# Mutating an antibody Fv against a Devosia DUF2188 protein

The target is a DUF2188 domain-containing protein from Devosia, possibly a single domain of it: MTTQDQAFYSSENGDQWLLVGRGTEHAKVRHQPNASSGGQVRDVALKDFLSREQNTPQGVALRHLMDDEAEEPRSGRP

The starting binder, with VH and VL each numbered sequentially: VH: QVQLVESGGGVVQPGRSLRLSCAASGFTFSNYHMHWVRQAPGKGLEWVAIIRDDGSKKYYADSVKGRFTISRDNSKNTLHLQMNSLRAEDTAIYYCAREVHFYEEGPYLGKIDVWGQGTTVTVSS VL: QSVLTQPPSVSEAPRQRVTISCSGSSSNSADLDINWYQQFPGKAPKLLIYYDDVRRSGVSDRFSGSKSGTSASLAISGLQSEDEAYYYCAAADSSGNSYVFGGGTKLTVL

Here is the predicted structure of the unmutated complex.
Amino acid sequence: MTTQDQAFYSSENGDQWLLVGRGTEHAKVRHQPNASSGGQVRDVALKDFLSREQNTPQGVALRHLMDDEAEEPRSGRP
Amino acid sequence: QVQLVESGGGVVQPGRSLRLSCAASGFTFSNYHMHWVRQAPGKGLEWVAIIRDDGSKKYYADSVKGRFTISRDNSKNTLHLQMNSLRAEDTAIYYCAREVHFYEEGPYLGKIDVWGQGTTVTVSS
Amino acid sequence: QSVLTQPPSVSEAPRQRVTISCSGSSSNSADLDINWYQQFPGKAPKLLIYYDDVRRSGVSDRFSGSKSGTSASLAISGLQSEDEAYYYCAAADSSGNSYVFGGGTKLTVL
Repeated sequence: MTTQDQAFYSSENGDQWLLVGRGTEHAKVRHQPNASSGGQVRDVALKDFLSREQNTPQGVALRHLMDDEAEEPRSGRP
Repeated sequence: QVQLVESGGGVVQPGRSLRLSCAASGFTFSNYHMHWVRQAPGKGLEWVAIIRDDGSKKYYADSVKGRFTISRDNSKNTLHLQMNSLRAEDTAIYYCAREVHFYEEGPYLGKIDVWGQGTTVTVSS
Repeated sequence: QSVLTQPPSVSEAPRQRVTISCSGSSSNSADLDINWYQQFPGKAPKLLIYYDDVRRSGVSDRFSGSKSGTSASLAISGLQSEDEAYYYCAAADSSGNSYVFGGGTKLTVL
């Protein structure tokens, strides 16, 4: 799977936020509501998302992804 | 654990050449554009050059065009700056710097987020 | 290249708030997203704020960025002696072909 197919944050309600189009001219943040909630997928420009949501749980997760992507702790083996 | 380590600085006479190197570790080097940025003693930061993540394009500040060449080897995680026809005004600390970049509809989004400790070049008679 | 203009120095008392301005020329640049750097003497610069107002992880919330038109600002509240440093605004150009730094601002905490 590519990084474009993975959420950088998932809420307890099952909503997902993804960084779509990373490495292309069309990178953006996708909010994918839990399908059972009836909400609609929304796409937002990366800069606009960060400016408005940098302190939300999903915003903090994205900032960590962008700021420290090579420094994430490695999981031990199960 | 992201780290950039410059080397190759020294004292040289005007008109001579030096080659700077930068060793990268702790990240996927080939995903990032790389820069050289310099700072003369007591002066501000001056951008010198950029090379694209895949090495496909290179751009230079006007002050160094035709004299400096930026290059990278993604198999060895290294960045280089070949500096020819050195002048006294090239005396500076030279920093290797990583850029995180994104393309969007509209302006390019980029930021230099990681710097090395720098290597000092002194051009003196 | 674009030009980013900063005051050469600013000063303020401890515990107070200071702002550092960064003015771009619209005639010499496309829309620029301003990044802010802190540099202590003898050290490499450190990214504090990017894309005008996004704080890098681990940077104190005493630091904030804002932008209006071609003018950007870095604000530092609750000033501490450890904040004495040089501060640079910077931007990638709209095509990603270059990067530009402002002239830098020396902050003194009196």

Every structure and binding outcome here is computed, and none has been measured.

## Mutant 1

Q: VH Arg98 forms a salt bridge with target Glu69, and VL Tyr50 hydrogen-bonds to target Asp67. Is VH Arg98Lys/VL Tyr50Phe a gain or a loss for binding?

A: A large predicted loss against the starting design, our first reference. No reliable binding pose emerges. Lysine's shorter reach or the missing hydroxyl could be responsible, but the pair cannot tell us which.

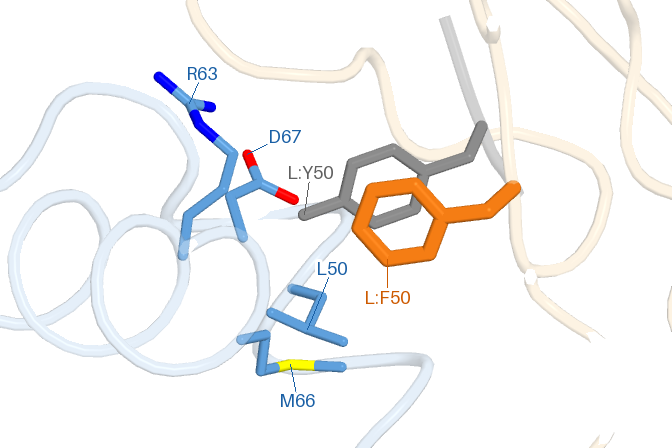
VL Tyr50Phe near target Met66 and Asp67, with the old side chain gray, the new one orange and target residues blue. These views use one predicted model apiece and draw its polar contacts as dashes; the discussion ignores those that don't recur across predictions.

## Mutant 2

Q: VH Val100, in CDR-H3, only grazes target Glu69. Could VH Val100Asn boost binding?

A: No, predicted binding stays about level, and the reference stands. The asparagine brushes target Met66 instead, suggesting that neither side chain contributes much.

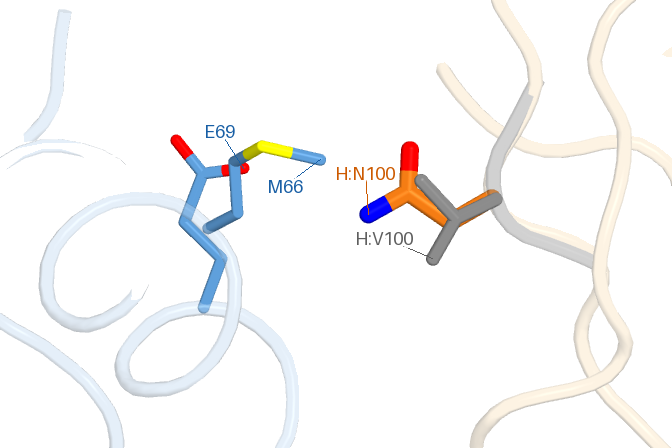
VH Val100Asn beside target Met66 and Glu69.

## Mutant 3

Q: VH Asp53 has no steady contact, VH Glu105 shares a backbone hydrogen bond with target Glu25, and VL Arg56 rests against target Asp67. Should VH Asp53Tyr/VH Glu105Asp/VL Arg56Pro bind worse than the reference?

A: Yes, it is predicted to bind far worse. The binder cannot be placed with confidence. Proline may distort CDR-L2, whose backbone bonds to the target, though no mutation is tested alone.

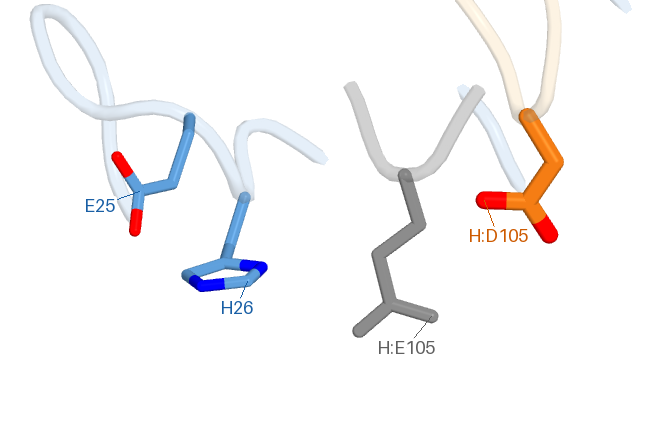
VH Glu105Asp, laid onto the reference pose, near target Glu25 and His26.

## Mutant 4

Q: VH Tyr32 and VL Tyr50 hydrogen-bond to target Glu69 and Asp67 respectively. VH Tyr103 lies against target Thr24 and Glu25 and pairs backbones with target Ala27. Is VH Tyr32Gln/VH Tyr103Phe/VL Tyr50Lys harmful or helpful?

A: Harmful, the prediction says. Losing two aromatic rings may cost packing, but there is no dependable pose to check this against.

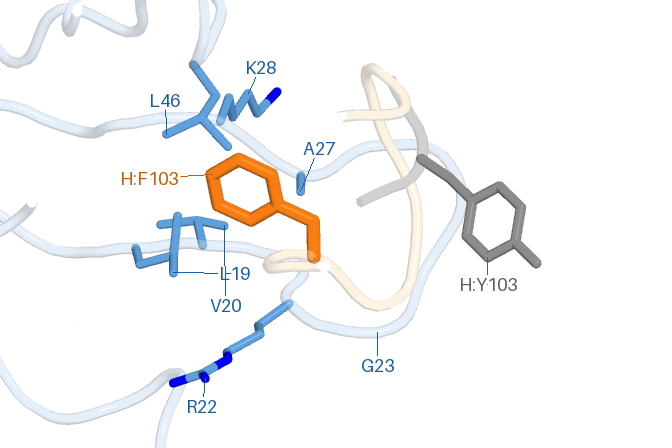
VH Tyr103Phe, laid onto the reference pose, among target Leu19, Arg22, Ala27 and Leu46.

## Mutant 5

Q: VL Tyr50, a framework residue, both leans on and hydrogen-bonds to target Asp67. What is your verdict on VL Tyr50Arg: a help, a hindrance or neither?

A: A large predicted hindrance, leaving no trustworthy pose. A positive charge near an aspartate sounds attractive, but target Leu50, Met66 and Arg63 are also nearby, and probably suit an uncharged ring better.

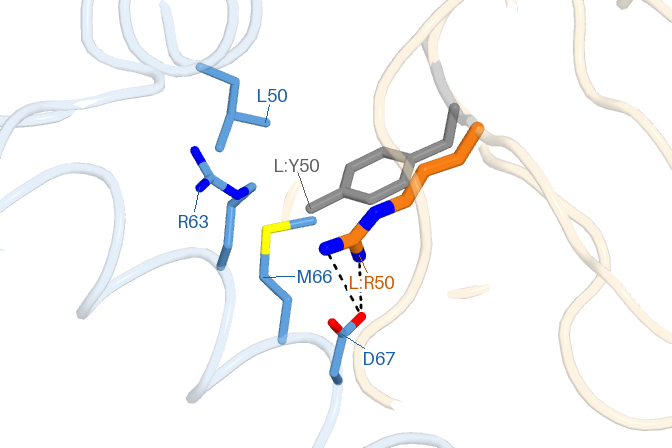
VL Tyr50Arg among target Leu50, Arg63, Met66 and Asp67.

## Mutant 6

Q: VH Phe102 nestles among target Leu19, Arg22, Leu46 and Met66, while VL Ser57 hydrogen-bonds to target Asp67. Would you call VH Phe102Leu/VL Ser57Arg a gain or a loss?

A: A loss, as modelled, and the pose is uncertain. Leucine may underfill that largely hydrophobic patch, or arginine may be repelled by target Arg63.

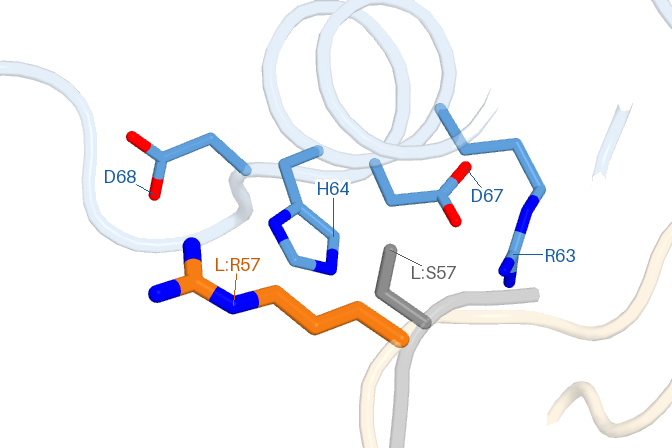
VL Ser57Arg near target Arg63, His64, Asp67 and Asp68.

## Mutant 7

Q: VH Phe27 skims target Ala70, and VH Tyr103 contacts target Thr24, Glu25 and Ala27. Could VH Phe27Asn/VH Tyr103His strengthen binding?

A: No, binding is expected to stay level, so neither is kept. VH Asn27 finds no steady partner, and VH His103 just reaches target Thr24. Neither original ring seems essential.

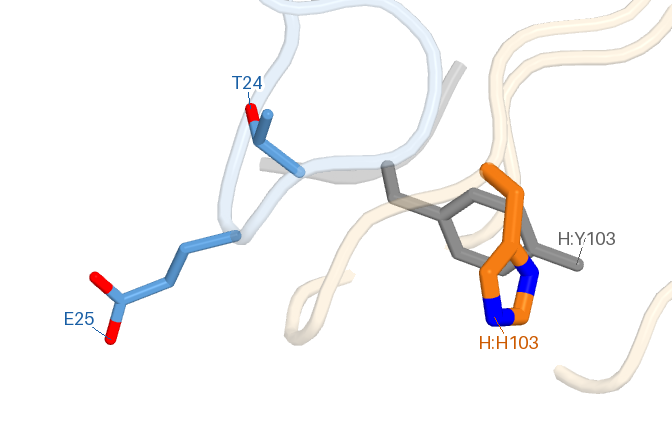
VH Tyr103His beside target Thr24 and Glu25.

## Mutant 8

Q: VL Tyr50His puts a smaller ring in place of the tyrosine bonded to target Asp67. Should this mutant bind worse than the reference?

A: Yes, its predicted binding is worse. No convincing pose is found. An aromatic ring alone is apparently not enough, and histidine may be too small or too polar.

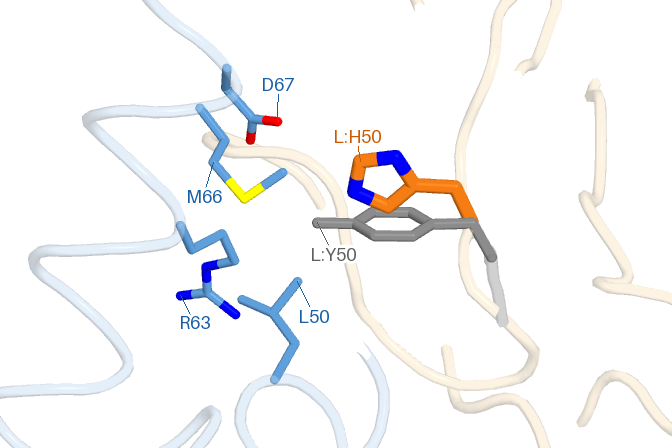
VL Tyr50His among target Leu50, Arg63, Met66 and Asp67.

## Mutant 9

Q: VL Asp33, in CDR-L1, makes a salt bridge with target Lys47. VL Ser57 bonds to target Asp67 through both side chain and backbone. Is VL Asp33Ala/VL Ser57Val harmful or helpful?

A: Helpful, by prediction, and this becomes the reference. VL Val57 keeps the backbone bond and fits against target Arg63, His64 and Asp67. VL Ala33 hardly reaches target Lys47, which VL Tyr51 now contacts. Added nonpolar packing plausibly outweighs the lost salt bridge and lost hydrogen bonds, including those from VL Tyr50 to target Asp67 and VH Glu105 to target Glu25. Neither mutation can claim sole credit.

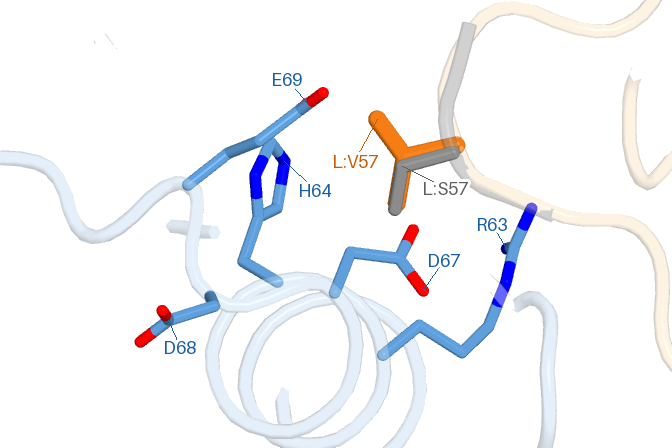
VL Ser57Val near target Arg63, His64 and Asp67.

## Mutant 10

Q: VL Ala33 lightly touches target Lys47, and VL Arg56 lies along target Asp67. Is VL Ala33Ser/VL Arg56Tyr a help, a hindrance or neither?

A: A severe hindrance in the prediction, with no reliable pose. Removing a positive charge beside the target's acidic Asp67 and Asp68 is one plausible cause.

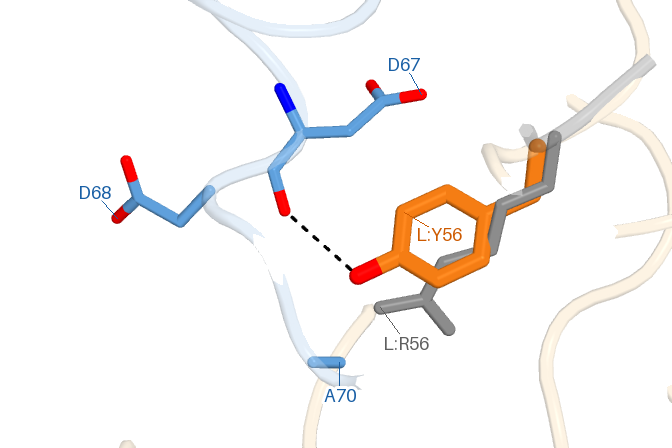
VL Arg56Tyr near target Asp67, Asp68 and Ala70.

## Mutant 11

Q: VL Arg55 hydrogen-bonds to target Asn55 and, through its backbone, to target Gln54 and Arg63, despite the latter's like charge. VL Arg56 contacts target Asp67. Is VL Arg55Phe/VL Arg56Tyr a gain or a loss?

A: A large computed loss, and the binder's placement is unresolved. Every mutant replacing VL Arg56 so far fares badly, hinting that it matters, although other mutations always accompany the change.

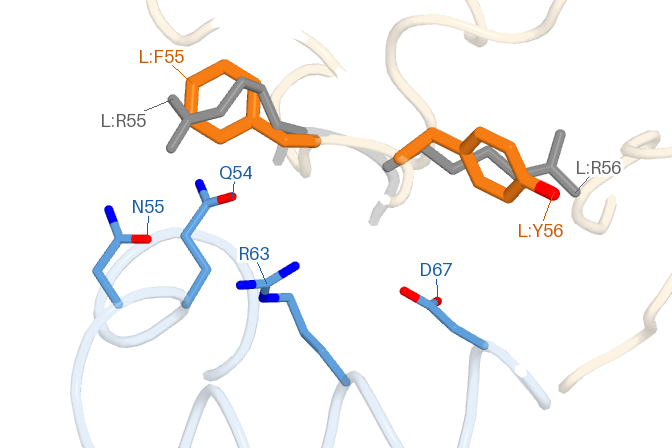
VL Arg55Phe/VL Arg56Tyr with target Gln54, Asn55, Arg63 and Asp67.

## Mutant 12

Q: VH Leu109 presses against target Leu46 and Lys47, and VL Asp52 forms a salt bridge with that lysine. Could VH Leu109Ile/VL Asp52Glu boost binding?

A: No, it reduces predicted binding. VH Ile109 has no steady contact, VL Glu52 scarcely meets target Lys47, and the pose shifts, breaking the backbone bond between VH Tyr103 and target Ala27. Charge and hydrophobicity are conserved, so side-chain shape or length probably matters here.

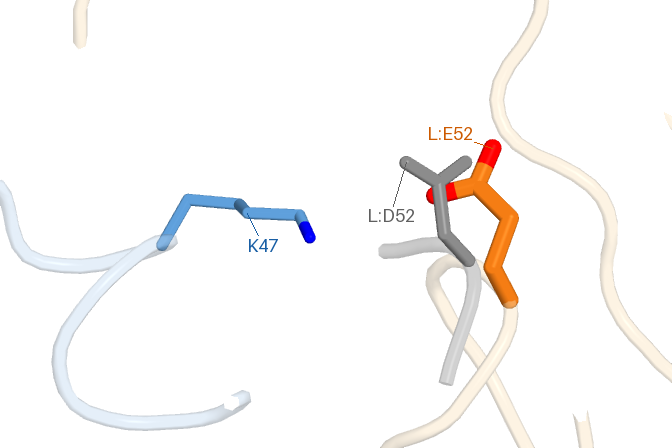
VL Asp52Glu beside target Lys47.

## Mutant 13

Q: VH Glu105 and VH Lys111 only graze target Glu25 and Met66 respectively, while VL Tyr51 contacts target Lys47, Leu50 and Met66. Should VH Glu105Asp/VH Lys111Tyr/VL Tyr51Phe bind worse than the reference?

A: No, it is predicted to bind better, and all three mutations carry forward. VH Asp105 pairs backbones with target Glu25 and hydrogen-bonds to target His26. VH Tyr111 settles on target Met66, while VL Phe51 retains target Lys47 and Leu50. A ring suits methionine's nonpolar side chain, and the shorter acid may fit its loop better, but their contributions are not separated.

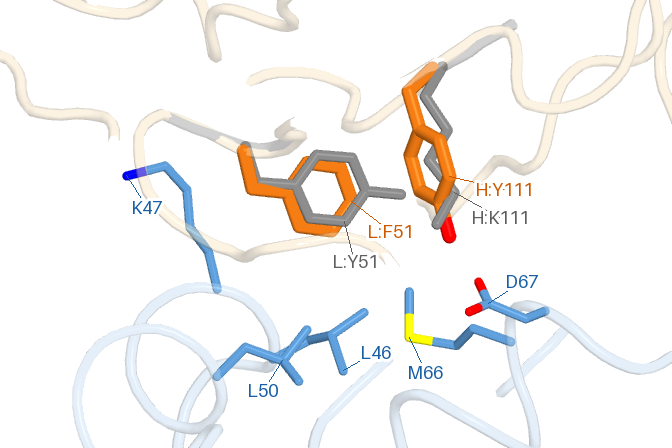
VL Tyr51Phe/VH Lys111Tyr with target Lys47, Leu50 and Met66.

## Mutant 14

Q: VH Gly26, in CDR-H1, has no steady contact, and VH Leu109 rests on target Lys47. Is VH Gly26His/VH Leu109Glu harmful or helpful?

A: Very harmful, as modelled. VH His26 finds no partner, and VH Glu109 touches the lysine without forming a salt bridge. Packing with target Arg22 and Ser51 is lost elsewhere. The site may prefer leucine's nonpolar shape, though these modest contact changes hardly explain so large a drop.

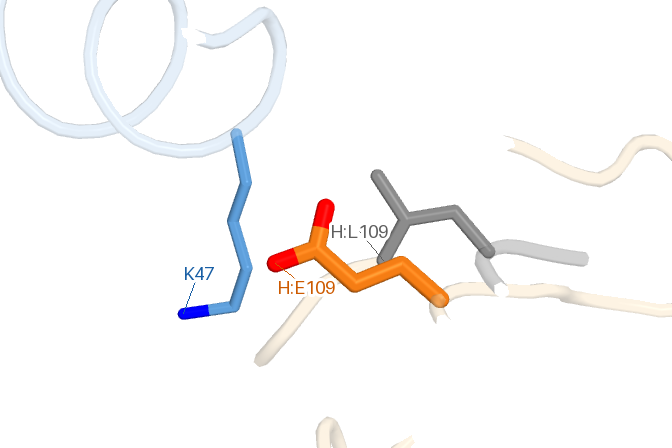
VH Leu109Glu beside target Lys47.

## Mutant 15

Q: VH Phe27 now contacts target Glu69, VH Asp105 bonds to target Glu25 and His26, and VL Ala33 sits against target Lys47. What is your verdict on VH Phe27Arg/VH Asp105Asn/VL Ala33Tyr?

A: Neither help nor hindrance is predicted, so the reference stays. VH Arg27 skims target Glu71 and Glu72, VH Asn105 loses the aspartate's bonds, and VL Tyr33 meets target Lys47. That lysine switches its salt bridge from VL Asp52 to VL Asp53 and gains a bond to the VL Phe51 backbone. Gains and losses may cancel.

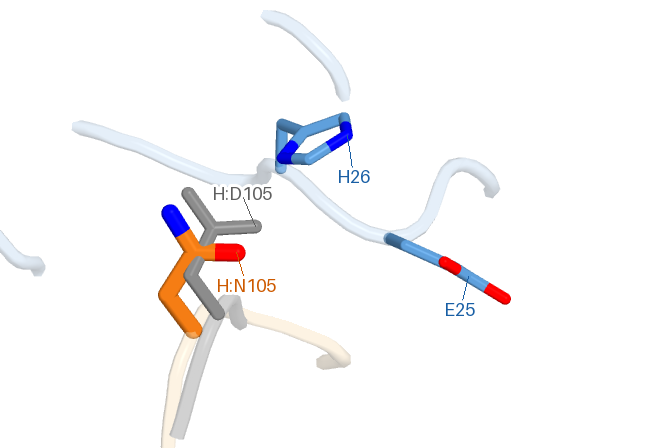
VH Asp105Asn beside target Glu25 and His26.

## Mutant 16

Q: VH Pro107, in CDR-H3, makes no steady contact with the target. Is VH Pro107Gly a gain or a loss?

A: A predicted gain, giving a new reference. Glycine has no steady contact either, so contacts do not explain it. Perhaps a more flexible backbone lets the loop seat more comfortably.

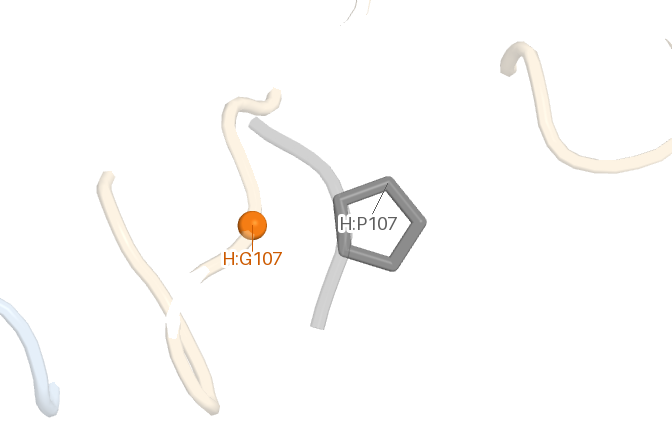
VH Pro107Gly, with no target residue close enough to draw.

## Mutant 17

Q: VH Tyr103 leans on target Glu25 and pairs backbones with target Ala27, while VL Tyr50 now lies against target Met66. Could VH Tyr103Val/VL Tyr50Phe boost binding?

A: Yes, predicted binding improves, and both are kept. VH Val103 preserves those contacts and adds a backbone bond with target His26, perhaps because valine favors an extended backbone. VL Phe50 stays on target Met66. The same mutation appears in the heavy loss of mutant 1, but here VH Arg98 is intact and the tyrosine's bond to target Asp67 is already gone, which may explain the difference.

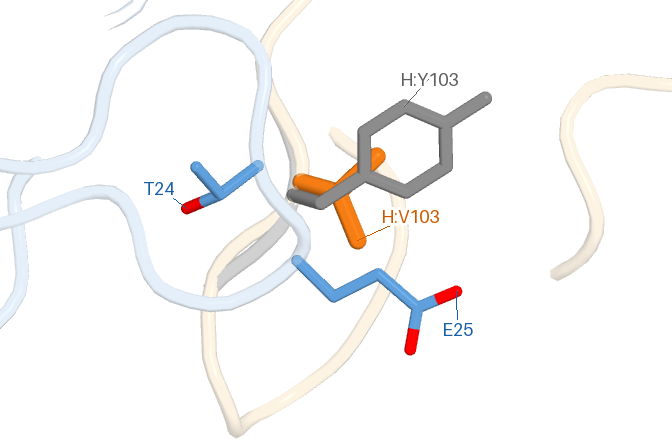
VH Tyr103Val beside target Thr24 and Glu25.

## What this target wants

Mutant 17 is the best design, predicted to bind far better than the start. It carries VH Tyr103Val/Glu105Asp/Pro107Gly/Lys111Tyr and VL Asp33Ala/Tyr50Phe/Tyr51Phe/Ser57Val.

Its sequence: VH: QVQLVESGGGVVQPGRSLRLSCAASGFTFSNYHMHWVRQAPGKGLEWVAIIRDDGSKKYYADSVKGRFTISRDNSKNTLHLQMNSLRAEDTAIYYCAREVHFVEDGGYLGYIDVWGQGTTVTVSS VL: QSVLTQPPSVSEAPRQRVTISCSGSSSNSADLAINWYQQFPGKAPKLLIFFDDVRRVGVSDRFSGSKSGTSASLAISGLQSEDEAYYYCAAADSSGNSYVFGGGTKLTVL

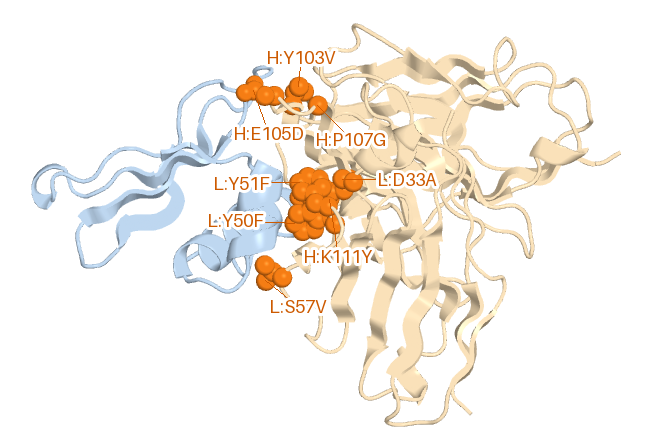
The final complex, with the target pale blue, the binder pale orange and side chains that differ from the start as orange spheres.

The predictions favor an interface carried by CDR-H3 and the CDR-L2 region. Around target Leu19, Leu46, Leu50 and Met66, they favor aromatic side chains: VH Phe102, VH Tyr111, VL Phe50 and VL Phe51. Along target Glu25 to Ala27, they favor hydrogen bonds from compact residues, VH Val103 and VH Asp105, with a flexible VH Gly107 further along the binder's loop.

In the favored design, target Lys47 meets nonpolar VH Leu109 and the short acid VL Asp52, while VH Glu104 bonds to its backbone. Small, nonpolar VL Val57 lies against the target helix at Arg63 and His64. VL Arg56 pairs with target Asp67, and VH Arg98 bonds to the backbone of target Glu69.

The predictions most clearly disfavor arginine or histidine at VL position 50. Less certainly, because the mutations come in combinations, they advise against replacing VH Arg98, VH Phe102, VH Leu109, VL Asp52 or VL Arg56.